# Nanobody variants against a DUF2007 domain

A glutamate in a loop near the C-terminus was the most distinctive residue of the site on the DUF2007 domain-containing protein from Bacteroidales bacterium CF. The starting binder, a 124-residue nanobody, reached it with both CDR2 and CDR3. All structures and outcomes described here were computational predictions, and none was measured experimentally.

Target sequence: MDKWITILTSAYPQDILIPRSNLEANGIHTFLKDEFYNSVINIYPTSNVKLQVPEEEYQAAAEILTAAGYEILPKK

Starting nanobody: QVQLQQSGGGLVQAGGSLRLSCAASGRTSSRYSVGWFRQAPGKEREFVGGITLIGSSTTYADSVRGRFTISRDDAKATVYLQMNSLKPEDTAVYYCATPGVGYKNLEGAPYSIWGQGTQVTVSS

Structure prediction before any mutation:
């Protein structure tokens, strides 16, 4: 199966939806991975939302998001 | 409800130093980018400086460059503003804020979450 590469992350899921919509509007496939974990000392779960794209689409996605001003994660 | 929790601040003599802290409270598991702003009474809120998410690059307004330093401690999900050589003109309420995702230009980023503000008063 194709490899998925994380291109952006956010601690706040609502802020990842705009760049995701931008990618999908340009024909880029996306997947949101939401990592939750519990801690015995925390009242709230912590989260780290990852916006992922297929490896073969990463370069195109990076160009789109860079033009929109985002600080993208390096490939891998 | 997610918020940025600020600490530090207070009254200091001109030439002195203070360190402000900005910690994510609630739902955060990783590093985040921060912009620092300040607002003096009767003035517009102005950008002071910030630190980017991926590269940890710092930028500063001209009025504070060389005196203020921004750093982060990822283990504590905390960003610091170290203020040295303070002047009476630095008196203001200081705010930290985050756009959630990383932006290359922090001064122009769309900040969605703001800290509660911390008073800094610099006496002559």
């Amino acid at each position: 199966m194709d490899k998925w590469i994380t291109i952006l992350t956010s601690a706040y899921p609502q802020d990842i939806l705009i760049p995701r919509s931008n990618l999908e509007a340009n024909g880029i496939h996306t997947f949101l991975k939401d990592e939750f974990y519990n801690s015995v000392i925390n009242i709230y779960p912590t989260s780290n939302v990852k916006l992922q794209v297929p490896e073969e689409e990463y370069q195109a996605a990076a160009e789109i998001l860079t033009a929109a001003g985002y600080e993208i994660l390096p490939k891998k | 409800q997610v918020q940025l929790q600020q600490s530090g601040g207070g009254l200091v003599q001109a030439g002195g130093s203070l360190r402000l802290s900005c910690a994510a409270s609630g739902r955060t598991s990783s590093r985040y980018s921060v912009g620092w702003f300040r607002q003096a009474p009767g003035k517009e809120r102005e950008f002071v400086g910030g630190i980017t998410l991926i590269g940890s690059s710092t930028t500063y307004a001209d009025s504070v460059r060389g005196r203020f330093t921004i750093s982060r401690d990822d283990a504590k999900a905390t960003v610091y503003l170290q203020m040295n050589s303070l002047k009476p003109e630095d008196t203001a309420v200081y705010y930290c804020a985050t756009p959630g995702v990383g932006y290359k230009n922090l001064e122009g980023a769309p900040y969605s979450i703001w800290g509660q503000g911390t008073q800094v008063t610099v006496s002559s």

Numbering ran sequentially along each chain, without an antibody scheme. The backbone of binder residues 53–55 and 102 hydrogen-bonded to that glutamate, Glu71, while CDR3 also lay against target Ser10, Tyr12, Asp15, Gly69 and Tyr70. A script chose the mutations, all in the binder. Each variant was built on and compared with the template, the best design up to that point.

## 1. Thr98Val

Thr98, in CDR3, only grazed target Tyr12. With valine there, the design ranked lower and had no reliable pose. So marginal a contact did not explain this; the hydroxyl may have helped shape the loop.

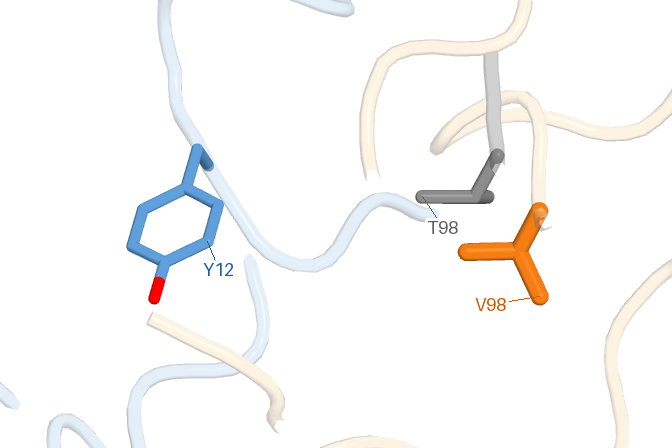
Thr98Val beside target Tyr12, with the old side chain gray, the new one orange and target residues blue. In every panel, a dashed line is a polar contact in that particular model; only those that persist from model to model count as bonds in the text.

## 2. Gly26Ile and Arg27Leu

In CDR1, Gly26 brushed target Tyr44 and Thr46, and Arg27 brushed Ala11, Pro45 and Ser47. The ranking was essentially unchanged, and the template stayed. Leu27 packed against target Tyr12 while Ile26 remained peripheral, so the added hydrophobic bulk apparently offered little net benefit.

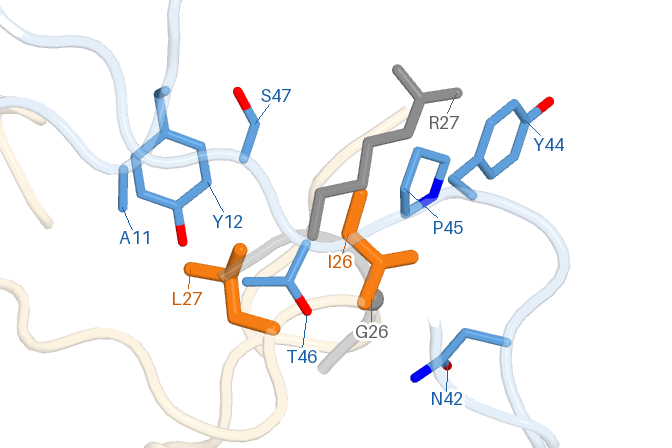
Gly26Ile and Arg27Leu near target Ala11, Tyr12 and Tyr44 to Ser47.

## 3. Gly100Ser

Gly100, in CDR3, lay in faint contact with target Thr9 to Tyr12 and Asp15. The modelled interaction got stronger, and this variant became the template. Ser100 hydrogen-bonded to target Ser10 and Asp15, suggesting that a small hydroxyl side chain could reach polar partners that glycine had left unused.

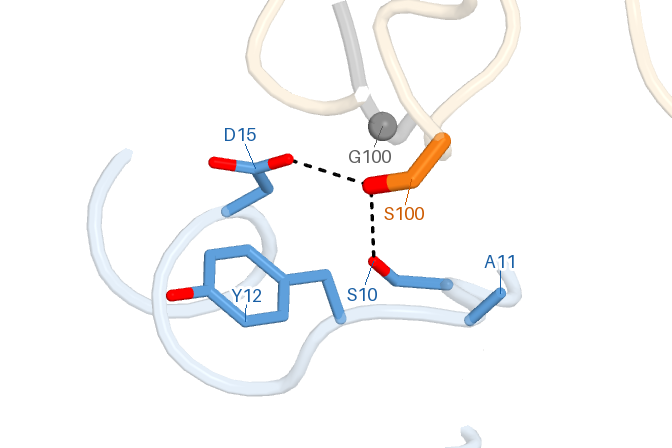
Gly100Ser with target Ser10, Ala11, Tyr12 and Asp15.

## 4. Gly55Thr and Gly102Ala

Both glycines, in CDR2 and CDR3 respectively, held target Glu71 through backbone hydrogen bonds. The double variant ranked higher and was carried forward.

Those bonds persisted, and Thr55 added a side-chain bond to Glu71. Binder Thr28 gained a hydrogen bond to target Asn48, while Ser100 bonded to the backbone of target Ala11 and packed against Asp15. Replacing glycines may also have stiffened the loops, but neither mutation was tested alone.

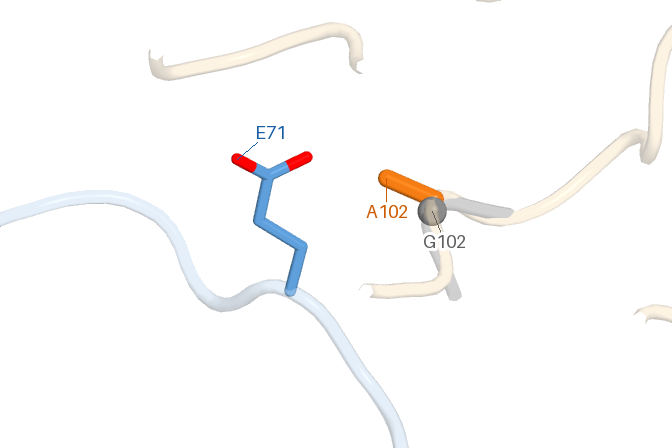
Gly102Ala next to target Glu71.

## 5. Tyr103Phe

Tyr103, in CDR3, rested against target Tyr70. Removing its hydroxyl weakened the modelled interaction, and tyrosine was retained. Phe103 still packed on Tyr70 and also on Gly69, but the binder lost its bonds from Thr28 to target Asn48 and from Ser100 to Ala11. A wholly nonpolar side chain may have seated the binder slightly differently.

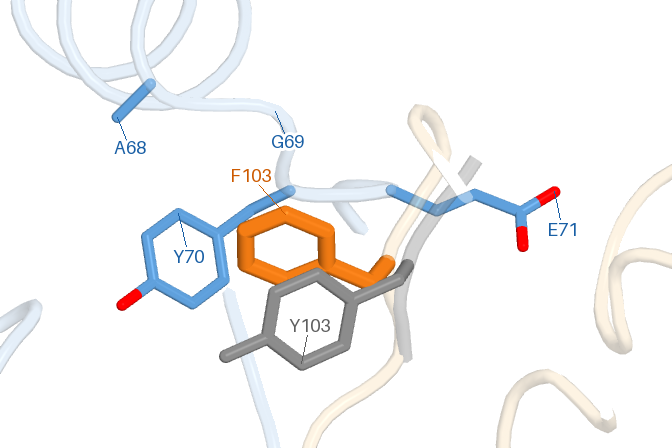
Tyr103Phe with target Ala68 to Glu71.

## 6. Ile54Leu

Ile54, in CDR2, packed against target Glu71 and Leu73 and bonded to Glu71 through its backbone. The leucine variant ranked lower and was dropped. It kept these contacts, but neighboring Thr55 lost its side-chain bond to Glu71. Moving the branch point outward possibly disturbed the fit of the loop.

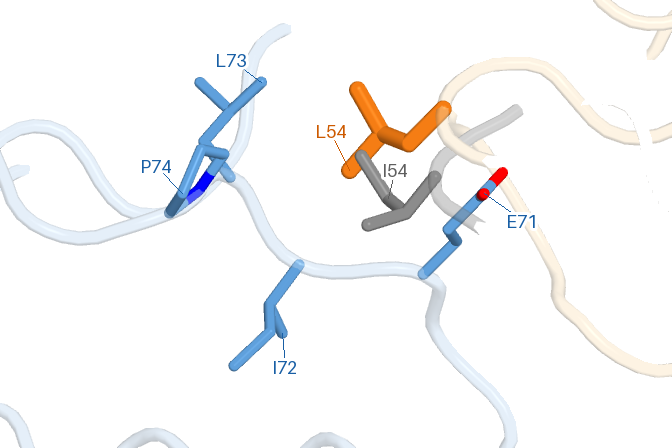
Ile54Leu with target Glu71 to Pro74.

## 7. Arg27Ser and Ser112Met

Arg27 skimmed target Ala11, Ser47 and Asn48, and Ser112, in CDR3, skimmed Tyr12 and Asp15. Together the mutations gave a weaker modelled interaction and were not kept. Ser27 only brushed target Thr46 and Met112 only Asp15, while Ala102 gained packing on Glu71. These contacts offered no clear explanation.

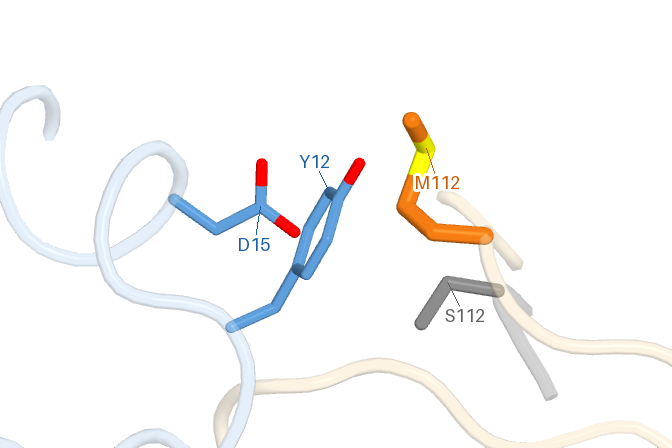
Ser112Met near target Tyr12 and Asp15.

## 8. Arg27Lys and Ile54Asn

Arg27 sat at the rim of the interface, whereas Ile54 lay against target Glu71 and Leu73. This variant ranked lower, leaving the template in place.

Lys27 had no lasting contact. Asn54 added a hydrogen bond to the Glu71 backbone, but binder Thr28, Leu53 and Ser100 lost bonds to target Asn48, Glu71 and Ser10, respectively. The local gain was probably outweighed by these losses, which either mutation could have caused.

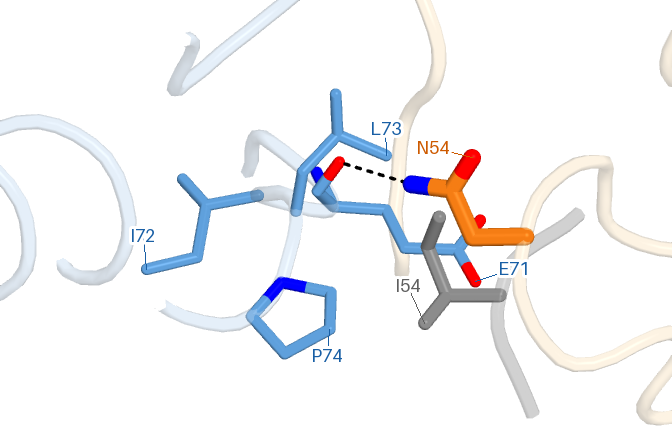
Ile54Asn with target Glu71 to Pro74.

## 9. Leu53Ala and Tyr103Arg

Leu53, in CDR2, bonded to target Glu71 through its backbone, and Tyr103 packed against Tyr70. The variant ranked about level with the template, which was retained. Ala53 kept the bond, which required no particular side chain, and Arg103 still packed on Tyr70. Arginine's long chain and flat, polar tip may have stood in for tyrosine.

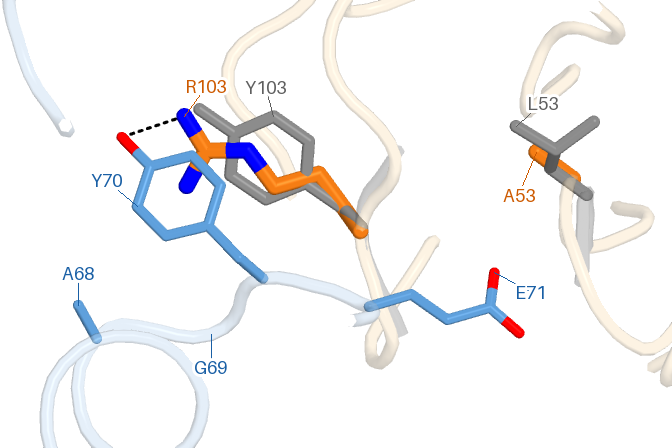
Leu53Ala and Tyr103Arg with target Ala68 to Glu71.

## 10. Ser100Ile and Ala102Arg

Ser100 hydrogen-bonded to target Ser10, Ala11 and Asp15 and packed against Tyr12; Ala102 paired with the Glu71 backbone. The modelled interaction became far weaker, and the pair was rejected. No dependable pose emerged. Isoleucine removed the bonding hydroxyl, and either larger residue could have crowded a closely fitting loop.

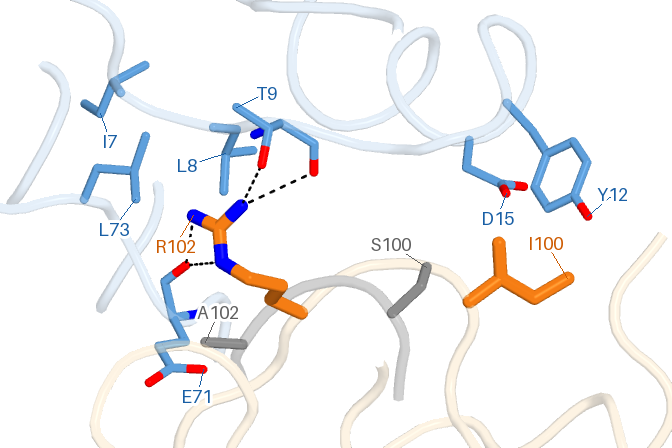
Ser100Ile and Ala102Arg near target Ile7 to Thr9, Tyr12, Asp15, Glu71 and Leu73.

## 11. Thr52Arg and Val101Gln

Thr52, in CDR2, made slight contact with target Glu71, while Val101, in CDR3, nestled among Leu8, Ser10, Asp15 and Tyr70. The variant ranked far lower and was discarded, with no well-defined pose. A polar amide probably suited this partly hydrophobic pocket poorly, although the bulk of Arg52 could also have interfered.

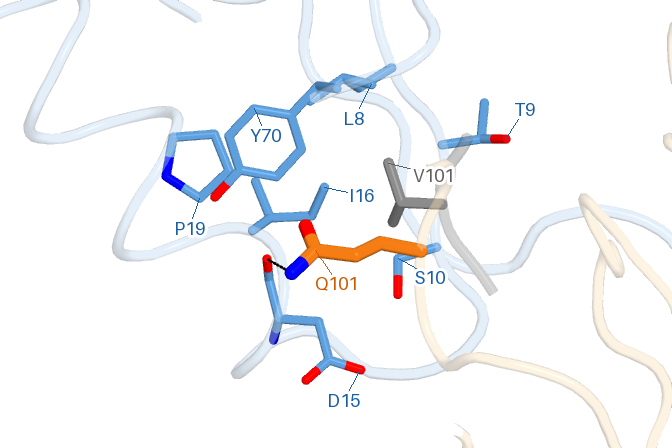
Val101Gln among target Leu8, Ser10, Asp15, Ile16, Pro19 and Tyr70.

## 12. Val101Asp and Lys104Arg

Val101 occupied that same pocket, and Lys104, also in CDR3, bonded to the backbone of target Gly69 and packed on Glu71. A far weaker modelled interaction left the template unchanged. The binder could not be placed with confidence. Burying a carboxylate near target Asp15 was the likelier cause, though it was not separated from the conservative Lys104Arg.

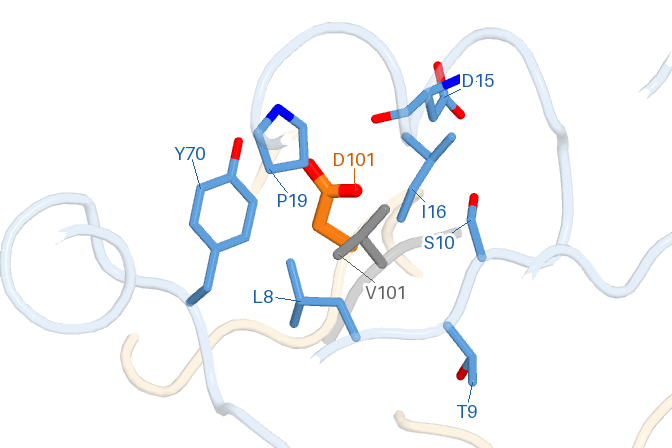
Val101Asp, superimposed on the template's pose, among target Leu8, Ser10, Asp15, Ile16, Pro19 and Tyr70.

## 13. Ile54Ala and Val101Ile

Ile54 covered target Glu71 and Leu73, and Val101 contacted Leu8, Ser10, Asp15 and Tyr70. The modelled interaction strengthened, making this the new template.

Ile101 reached further, adding Ile16 and Pro19 of the target helix. Ala54 gave up target Leu73, which binder Leu53 took over. Thr55 lost its side-chain bond to Glu71, and Ser100 its bond to Ser10. Fuller hydrophobic packing plausibly outweighed these losses, but the mutations shared the credit.

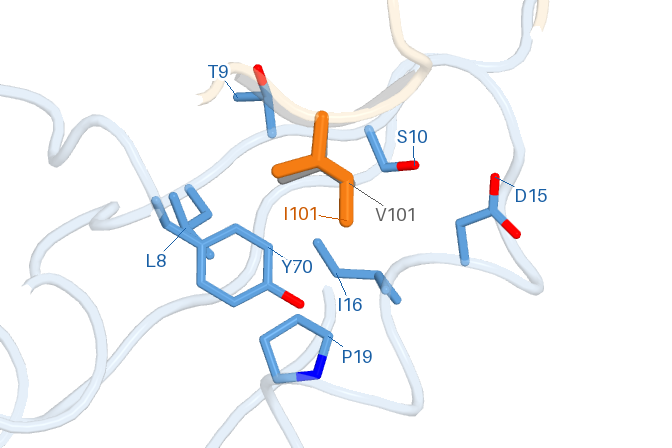
Val101Ile among target Leu8, Ser10, Asp15, Ile16, Pro19 and Tyr70.

## 14. Thr28Ile and Ser29Asp

In CDR1, Thr28 now only brushed target Tyr37 and Ser47, and Ser29 brushed Asn48. The variant ranked far lower and was set aside. Neither new residue held a steady contact, and packing loosened between binder Leu53 and target Leu73, and between binder Ser100 and target Asp15. These modest changes did not account for so large a drop.

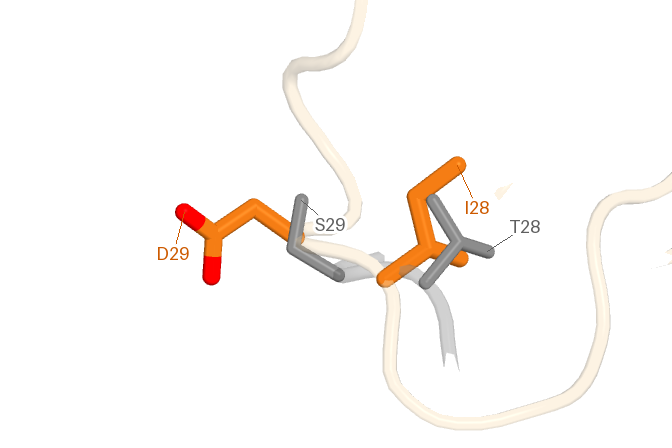
Thr28Ile and Ser29Asp, with the old binder superimposed on the new pose and no target residue near enough to draw.

## 15. Ala54Tyr and Tyr103Gly

Ala54 bonded to and packed on target Glu71, while Tyr103 lay over Gly69 and Tyr70. Here the modelled interaction was much weaker, and neither mutation was kept. No reliable pose was found. Tyrosine may have been too large at position 54, while glycine removed the side chain that had covered target Tyr70.

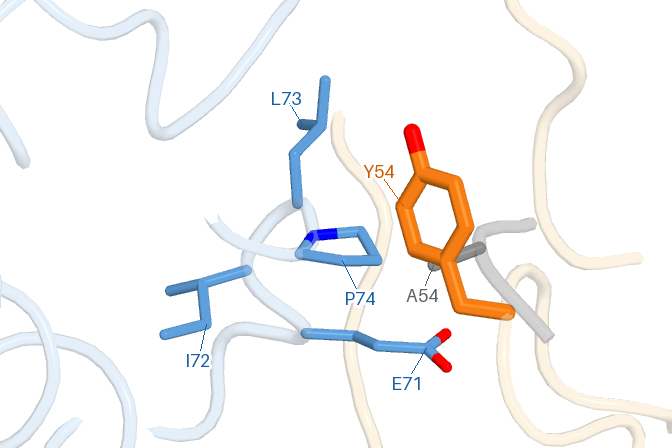
Ala54Tyr with target Glu71 to Pro74.

## 16. Ala54Val and Lys104Thr

Ala54 contacted target Glu71. Lys104 packed against target Thr66, Gly69 and Glu71 and bonded to the backbones of Thr66 and Gly69. The variant ranked higher and replaced the template.

Val54 regained target Leu73 as binder Leu53 released it, and Ser112 packed on target Tyr12. Thr104 lost Thr66 but kept the Gly69 bond and Glu71 packing, so a positive charge appeared dispensable there. Compact β-branched residues may have suited both positions, although their effects were not separated.

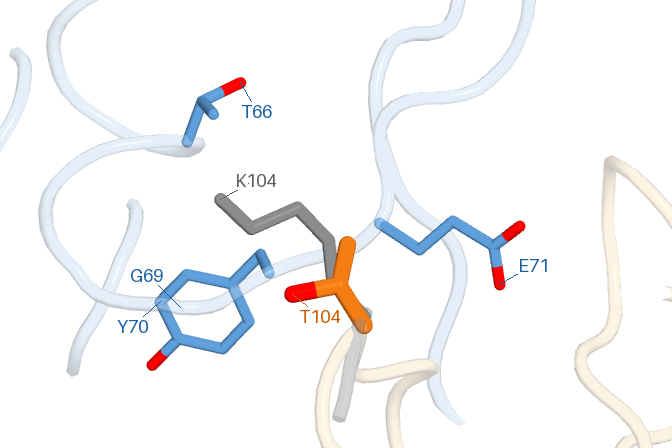
Lys104Thr with target Thr66, Gly69, Tyr70 and Glu71.

## The resulting design

Variant 16 was the best overall, ranking far higher than the start with a confidently predicted interface. It carried Ile54Val, Gly55Thr, Gly100Ser, Val101Ile, Gly102Ala and Lys104Thr.

Final nanobody: QVQLQQSGGGLVQAGGSLRLSCAASGRTSSRYSVGWFRQAPGKEREFVGGITLVTSSTTYADSVRGRFTISRDDAKATVYLQMNSLKPEDTAVYYCATPSIAYTNLEGAPYSIWGQGTQVTVSS

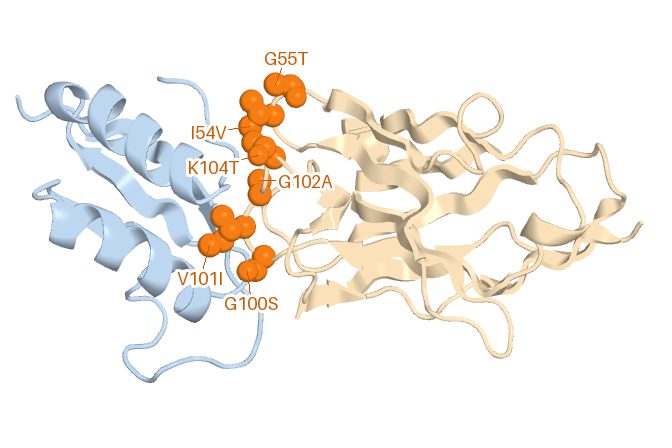
The whole final complex, with the target pale blue, the binder pale orange and side chains that differ from the start as orange spheres.

## What the predictions favored

The predictions favored a binder that gripped target Glu71 and Gly69 largely through backbone hydrogen bonds, from positions 53–55, 102 and 104. Compact side chains suited most of these: valine at 54, against target Leu73, threonine at 55 and 104, and alanine at 102.

Position 100 favored a small hydroxyl directed at target Asp15. Position 101 favored a branched hydrophobe, with isoleucine filling the pocket lined by target Leu8, Ile16, Pro19 and Tyr70. Position 103 appeared to need a large, polar-tipped side chain over target Tyr70, and binder Ser112 and Ile113 completed the interface at target Tyr12.

Single mutations argued against Val98, Leu54 and Phe103. Paired mutations suggested, less certainly, avoiding polar or charged residues at 101, bulk at 52, 54, 100 and 102, glycine at 103, and the replacement of Thr28 and Ser29 with isoleucine and aspartate.